Researcher: The target is the sigma subunit of methylaspartate mutase from Actinomycetes, or possibly one domain of it: MHGIEAPESPRLTVVLAGTSSDSHTWNLIFLQLLLAEQGCGVVNLGPCPSDRMIVAECLRVTPDLIVLSSVNGHGRVDGARVVRLLRRLPAMEVVPIVIGGKLDIAGTAGTPPAGQVEADGLTAAGFTAVFGDQDEDVRRFTRFVASVPARACA

The starting design is a minibinder of 88 residues: SHLTLAEKYKIFLGQLKDYFEELKKKYPDADFSKLDKMLKDAKDAADKPNDEVMMEIFEAVKEFMKKNNINDEDNYDMMIKTYKYLMQ

Structure prediction before any mutation:
């Protein structure tokens, strides 16, 4: 990502990624700027990373926070798949993992699906928190990031 | 939060370059010559940020998408939101 540099001593190191089916870019750029403003060092994997790439980069980086974003309508399915892979790793057992964006199931906007599959489904899959795409969600995300404890000084 | 407006503007221009490069991968037959020229001219003048130049680029992107039947409206809207957020 041109022109966006990590602080020399970031408060948090964050892995930021799209999902494998989502080619949108500006949602990730917006989040990278937001995280950088909060003093985070951001490893942005970009759009369409494979699940394997997300897992490999999280293991390499050992981030304090993992942020997924999807706006193509498939984020719930793709996100659930990725977070299950991550939570099987001992290194990722306690790491906060969040997802945001346009997470409604395609074709069900305005009518909740039977069985309460919205946030409960993603939280059950292993996400620490789930955020929408409204201004209030951005404020909630910002407060969430501020609440993540910095890694204990080694 | 210690970045100058010129530094923020240059950051955005870099991201806009990356966006054009992604569009070129998806639409290799489309003509990017106008967008590339406008971007280069904006980069050459980036020490003096200019919202009117940026609005002209945004309109050119919109016309490019219309001419080439590209549906990237959510990403386009987020591009504008990102600029406004960065430059506020």
């Amino acid at each position: 990502m041109h022109g966006i540099e990590a602080p020399e001593s970031p408060r948090l190191t964050v892995v930021l990624a799209g999902t494998s089916s989502d080619s949108h870019t500006w949602n990730l750029i917006f989040l990278q700027l937001l995280l950088a403003e909060q003093g985070c060092g951001v490893v942005n994997l970009g759009p369409c990373p494979s699940d394997r790439m997300i897992v490999a980069e999280c293991l390499r980086v050992t981030p304090d926070l993992i942020v997924l974003s999807s706006v193509n309508g498939h984020g719930r399915v793709d996100g659930a798949r990725v977070v299950r892979l991550l939570r099987r790793l001992p290194a990722m057992e306690v790491v906060p993992i969040v997802i945001g964006g346009k997470l409604d199931i395609a074709g069900t906007a305005g009518t909740p699906p039977a069985g309460q599959v919205e946030a409960d489904g993603l939280t059950a899959a292993g996400f620490t928190a789930v955020f929408g795409d409204q201004d209030e969600d951005v404020r909630r995300f910002t407060r969430f990031v501020a609440s993540v404890p910095a890694r204990a000084c080694a | 939060s210690h970045l100058t407006l010129a530094e923020k503007y240059k950051i955005f221009l870099g991201q806009l370059k990356d966006y054009f490069e992604e569009l070129k991968k998806k639409y290799p037959d489309a003509d990017f010559s106008k967008l590339d020229k406008m971007l280069k001219d904006a980069k050459d003048a980036a020490d003096k940020p200019n919202d009117e130049v940026m609005m002209e680029i945004f309109e050119a992107v919109k016309e490019f998408m219309k001419k080439n039947n590209i549906n990237d409206e959510d990403n386009y809207d987020m591009m504008i939101k990102t600029y406004k957020y960065l430059m506020q």

How does it sit?

Modeller: Every structure and binding effect here comes from computation, with nothing measured. The binder's first and fourth helices lie against a target helix bearing Trp26, Ile29, Phe30 and Leu33. The first also reaches the target's N-terminal residues, while the fourth hydrogen-bonds to Thr25, Trp26 and Glu37 and forms a salt bridge with Lys102.

Researcher: What comes of alanine in place of Ile11 and asparagine in place of Asp18, both in the first helix?

Modeller: Predicted binding is weaker. Ala11 still touches the target's Gly3 and Ile4, but Asn18 gives up the aspartate's hydrogen bonds to His2. Either the smaller side chain or the lost bonds could be responsible. The starting design remains the incumbent, meaning the best so far, on which each step builds.

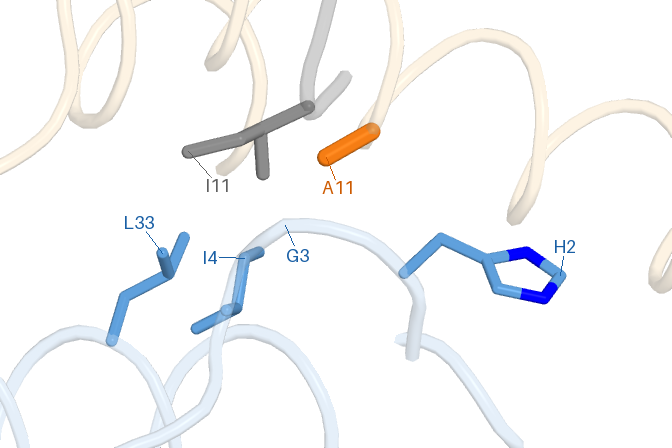
Alanine in place of Ile11 near the target's Gly3 and Ile4, with the old side chain gray, the new one orange and target residues blue. Only one of the repeated predictions is pictured each time, with dashes for its possible hydrogen bonds; only those that persist from model to model count as bonds in the text.

Researcher: And valine in place of Gln15, with lysine in place of Leu16, on the same helix?

Modeller: A large predicted loss. Gln15 lay against the target's Met1, Ile4, Trp26 and Ile29 and bonded to the backbone of His2, while Leu16 grazed Trp26. The edited binder has no reliable placement, so its contacts cannot be read. Shortening one side chain and charging a greasy one may both hurt.

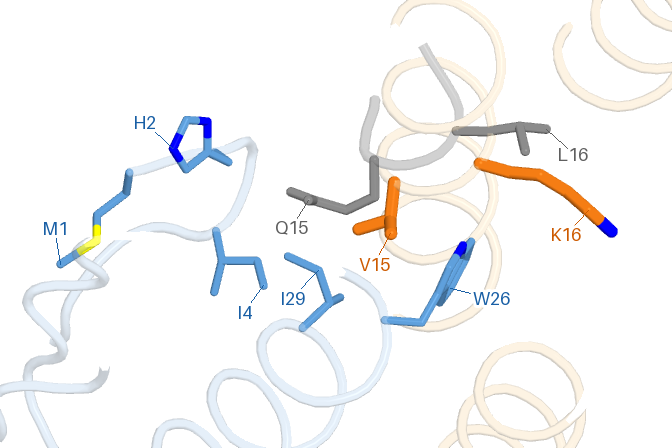
Valine in place of Gln15 and lysine in place of Leu16, with the target's His2, Trp26 and Ile29.

Researcher: What about lysine in place of Gln15, plus tryptophan in place of Tyr85 in the fourth helix?

Modeller: This is predicted to bind better, and becomes the incumbent. Lys15 lets go of the target's N-terminus but stays on Trp26 and Ile29. Trp85 keeps the tyrosine's contacts with Phe30, Leu33 and Leu34, and rests against Glu37 instead of hydrogen-bonding to it. The binder's Lys81 and Leu86 lose their contacts. The larger ring may cover the nonpolar patch better, though this step cannot divide the credit.

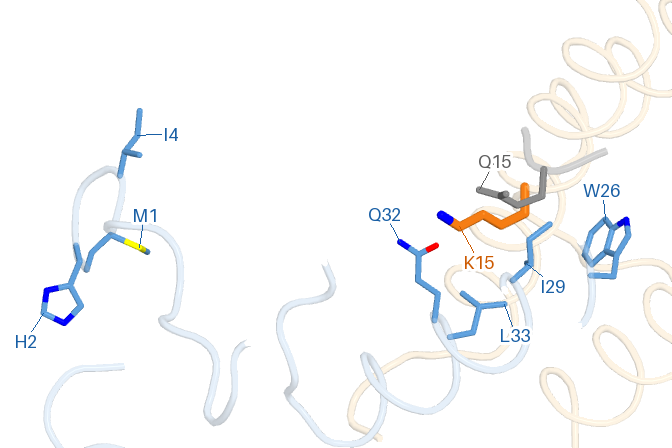
Lysine in place of Gln15, with the target's Trp26, Ile29 and Leu33.

Researcher: Take aspartate in place of Glu22, in the first helix, and arginine in place of Trp85.

Modeller: Predicted binding is much weaker. Glu22 had no lasting contact, and Asp22 only brushes the target's Thr25. Arg85 keeps Phe30 but leaves Leu33, Leu34 and Glu37. Uncovering the leucines is a plausible cause, although the aspartate may contribute.

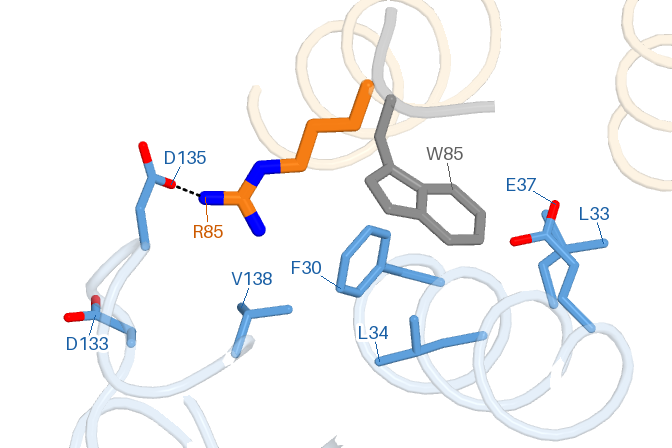
Arginine in place of Trp85, with the target's Phe30, Leu33, Leu34 and Glu37.

Researcher: How does aspartate in place of Asn75, in the fourth helix, fare?

Modeller: A predicted gain, so it joins the incumbent. Like the asparagine, Asp75 touches the target's His24 and Trp26 and hydrogen-bonds to the backbone of Thr25 and Trp26. Its bond to the Thr25 side chain gives way to packing. Backbone NH groups where a helix begins are good partners for a carboxylate, which may explain the gain. The binder's Lys15, Leu16 and Tyr19 also pick up contacts with Leu33, Trp26 and Thr25, respectively.

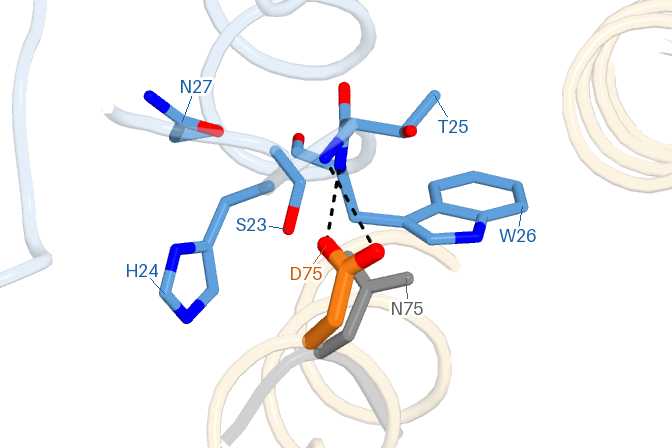
Aspartate in place of Asn75, with the target's His24, Thr25 and Trp26.

Researcher: And arginine in place of Trp85 by itself?

Modeller: By the model, it is less likely to bind. Arg85 stays on the target's Phe30 and now forms a salt bridge with Glu37, but again abandons Leu33 and Leu34. The charge pair apparently cannot repay the lost nonpolar contact.

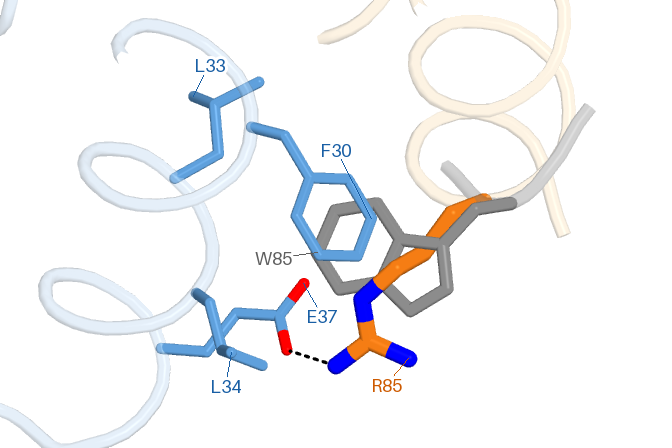
Arginine in place of Trp85, beside the target's Phe30, Leu34 and Glu37.

Researcher: What happens with tyrosine in place of Met79, in the fourth helix?

Modeller: It is predicted to bind more weakly. Both side chains touch the target's Trp26, but the binder's Lys15 loses that residue and Asp75 loses its packing against Thr25. The rigid ring may unsettle a fit that flexible methionine allows.

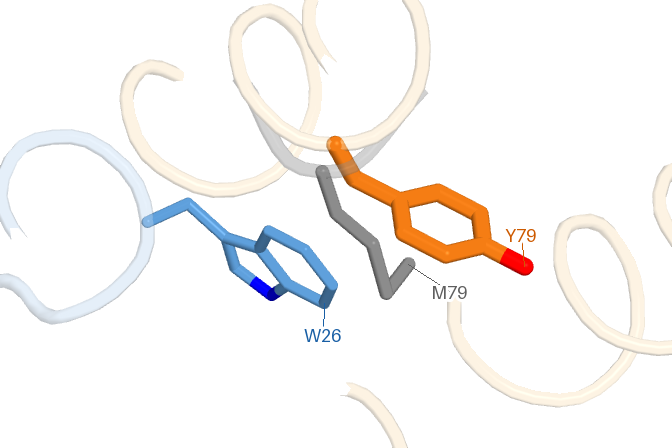
Tyrosine in place of Met79, with the target's Trp26.

Researcher: And glutamate in place of Lys34, in the second helix?

Modeller: Predicted binding is essentially unchanged. Neither side chain makes steady contact with the target, which is probably why reversing the charge matters little. The incumbent keeps Lys34.

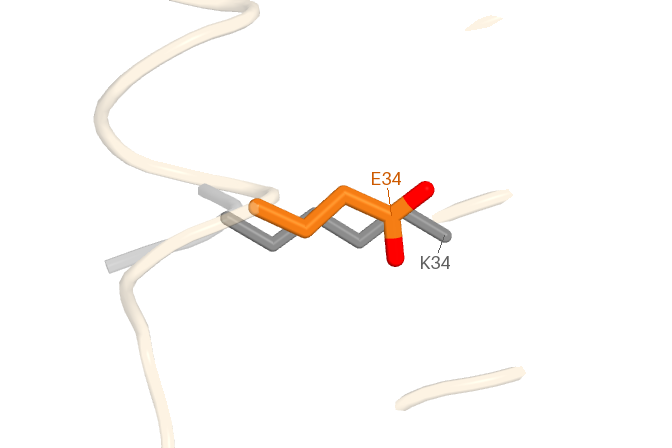
Glutamate in place of Lys34, with no target residue near enough to draw.

Researcher: What of phenylalanine in place of Ile11 together with arginine in place of Lys15?

Modeller: The pair is predicted to bind worse. Ile11 touched the target's Met1 and Ile4, and Phe11 trades Met1 for Leu33. Arg15 meets Trp26, Ile29 and Leu33 just as the lysine did. These contacts offer no clear explanation.

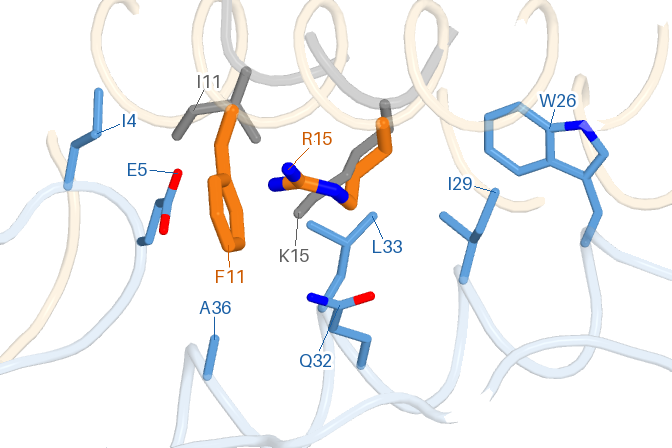
Arginine in place of Lys15 and phenylalanine in place of Ile11, with the target's Ile4, Trp26, Ile29 and Leu33.

Researcher: Suppose we have tyrosine in place of Trp85, as at the start.

Modeller: That brings a predicted loss. Tyr85 regains the hydrogen bond to the target's Glu37 and keeps Phe30 and Leu34, but misses Leu33. This isolates tryptophan's advantage in the incumbent. As with arginine, broad nonpolar coverage seems worth more than a polar link to Glu37.

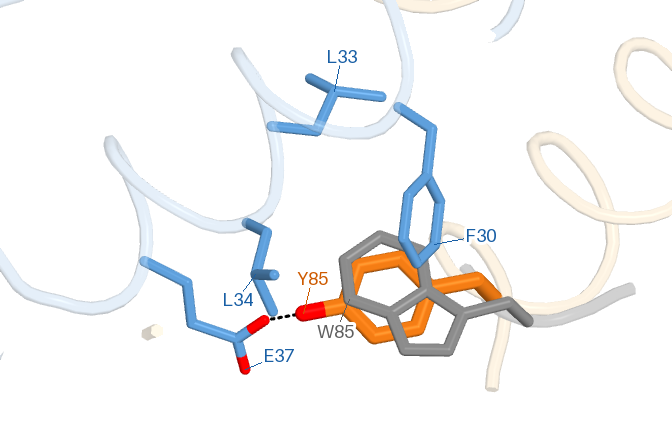
Tyrosine in place of Trp85, with the target's Phe30, Leu33, Leu34 and Glu37.

Researcher: How about methionine in place of Phe12, in the first helix?

Modeller: It is predicted to bind about equally well. Either residue rests on the target's Trp26, suggesting that a sizeable nonpolar side chain suffices without an aromatic ring. Phe12 stays.

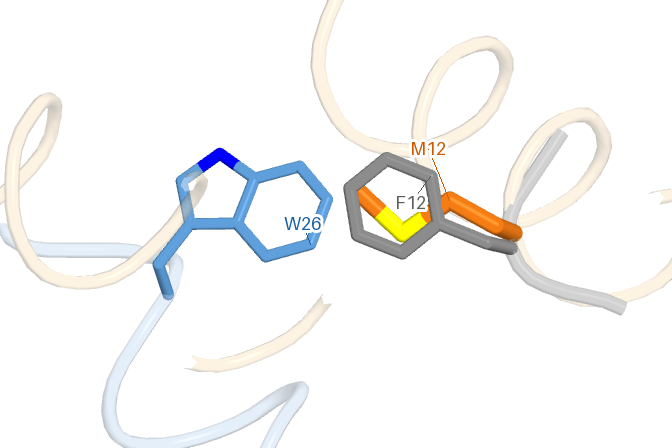
Methionine in place of Phe12, with the target's Trp26.

Researcher: And valine in place of Met79?

Modeller: It is far less likely to bind, by the model. Val79 still touches the target's Trp26. Elsewhere the binder's Met78 gains Asn27 and Glu22 loses a contact the incumbent has with Pro47, shifts that hardly explain so large a drop. Since tyrosine also fares worse, methionine's long, unbranched shape may be what fits, and valine is less comfortable in helices too.

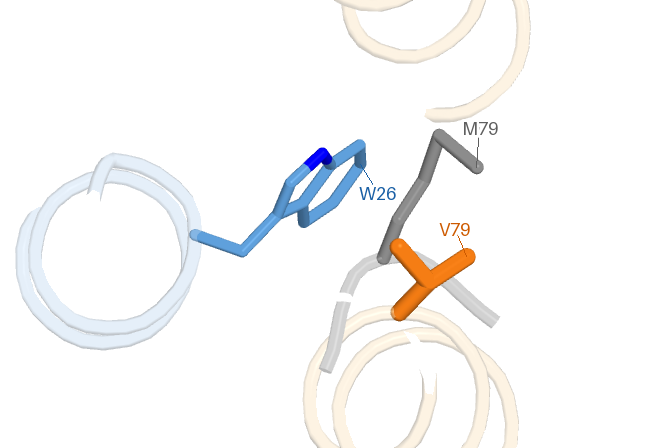
Valine in place of Met79, with the target's Trp26.

Researcher: Consider isoleucine in place of Tyr19, in the first helix, and valine in place of Thr82, in the fourth.

Modeller: Predicted binding is weaker. Ile19 keeps the target's Thr25 and Trp26 and adds Ile29, while Val82 retains Trp26 and Phe30. The binder's Asp75 gains a hydrogen bond to Thr25 and Met78 reaches Asn27, but Lys15 loses Leu33 and Glu22 loses Pro47. This mixed exchange singles out neither edit.

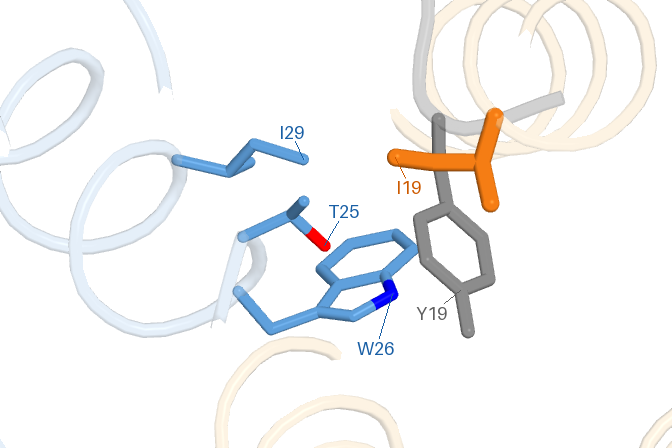
Isoleucine in place of Tyr19, with the target's Thr25, Trp26 and Ile29.

Researcher: What follows from tyrosine in place of Lys26, in the first helix, and serine in place of Asp75?

Modeller: The design is predicted to bind worse. Tyr26 loses the lysine's hydrogen bond to the backbone of the target's Ser23. Ser75 only grazes His24 and Trp26, without the aspartate's backbone bonds, and the binder's Tyr19 slips off Thr25. Both edits remove polar anchors along one stretch, so either could matter.

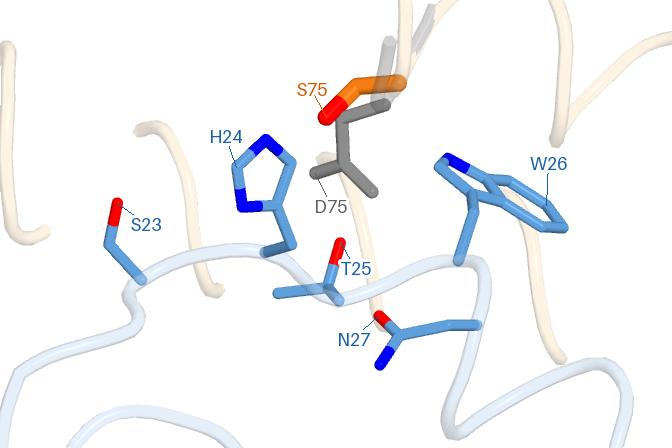
Serine in place of Asp75, with the target's His24, Thr25 and Trp26.

Researcher: And alanine in place of Ile11 with glutamate in place of Lys15?

Modeller: The result is a predicted loss. Ala11 keeps the target's Ile4 and exchanges Met1 for Gly3. Glu15 keeps Ile29 and Leu33, touches Gly3 and hydrogen-bonds to Gln32, but leaves Trp26. The binder's Glu22 also loses Pro47. Leaving Trp26 may be costly, though the alanine could share the blame.

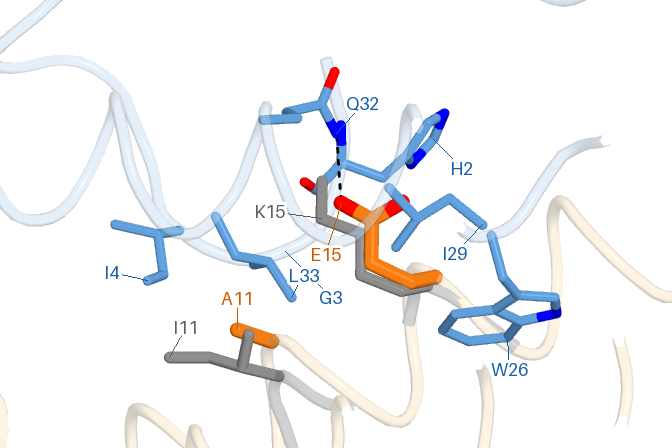
Glutamate in place of Lys15 and alanine in place of Ile11, with the target's Gly3, Trp26, Ile29 and Gln32.

Researcher: Which design comes out best overall?

Modeller: The one with lysine in place of Gln15, aspartate in place of Asn75 and tryptophan in place of Tyr85. It is predicted to bind much more tightly than the starting design, with a confidently modelled interface.

Its sequence is: SHLTLAEKYKIFLGKLKDYFEELKKKYPDADFSKLDKMLKDAKDAADKPNDEVMMEIFEAVKEFMKKNNINDEDDYDMMIKTYKWLMQ

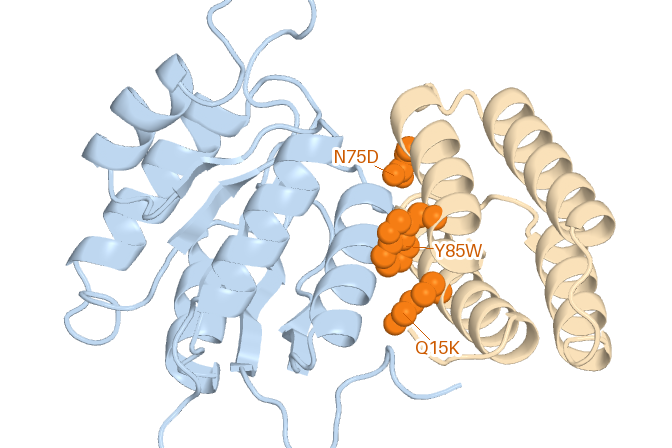
The final complex, with the target pale blue, the binder pale orange and side chains that differ from the start as orange spheres.

Researcher: So what does this target want from a binder?

Modeller: The predictions favor surrounding the target's Trp26 with the binder's Phe12, Lys15, Leu16, Tyr19, Met78, Met79 and Thr82. Position 79 does best with flexible methionine, while position 12 accepts phenylalanine or methionine. They favor aspartate at 75, facing the backbone of the target's Thr25 and Trp26, and tryptophan at 85, covering its Phe30, Leu33 and Leu34.

The best design also has Ile11 on the target's N-terminus, Lys26 bonded to Ser23 and Asp74 paired with Lys102. Positions 11, 15, 19, 26 and 82 change only in paired edits and 74 never changes, so their preferences are less certain. The predictions argue against tyrosine or valine at 79, and against trading nonpolar coverage at 85 for a bond to the target's Glu37.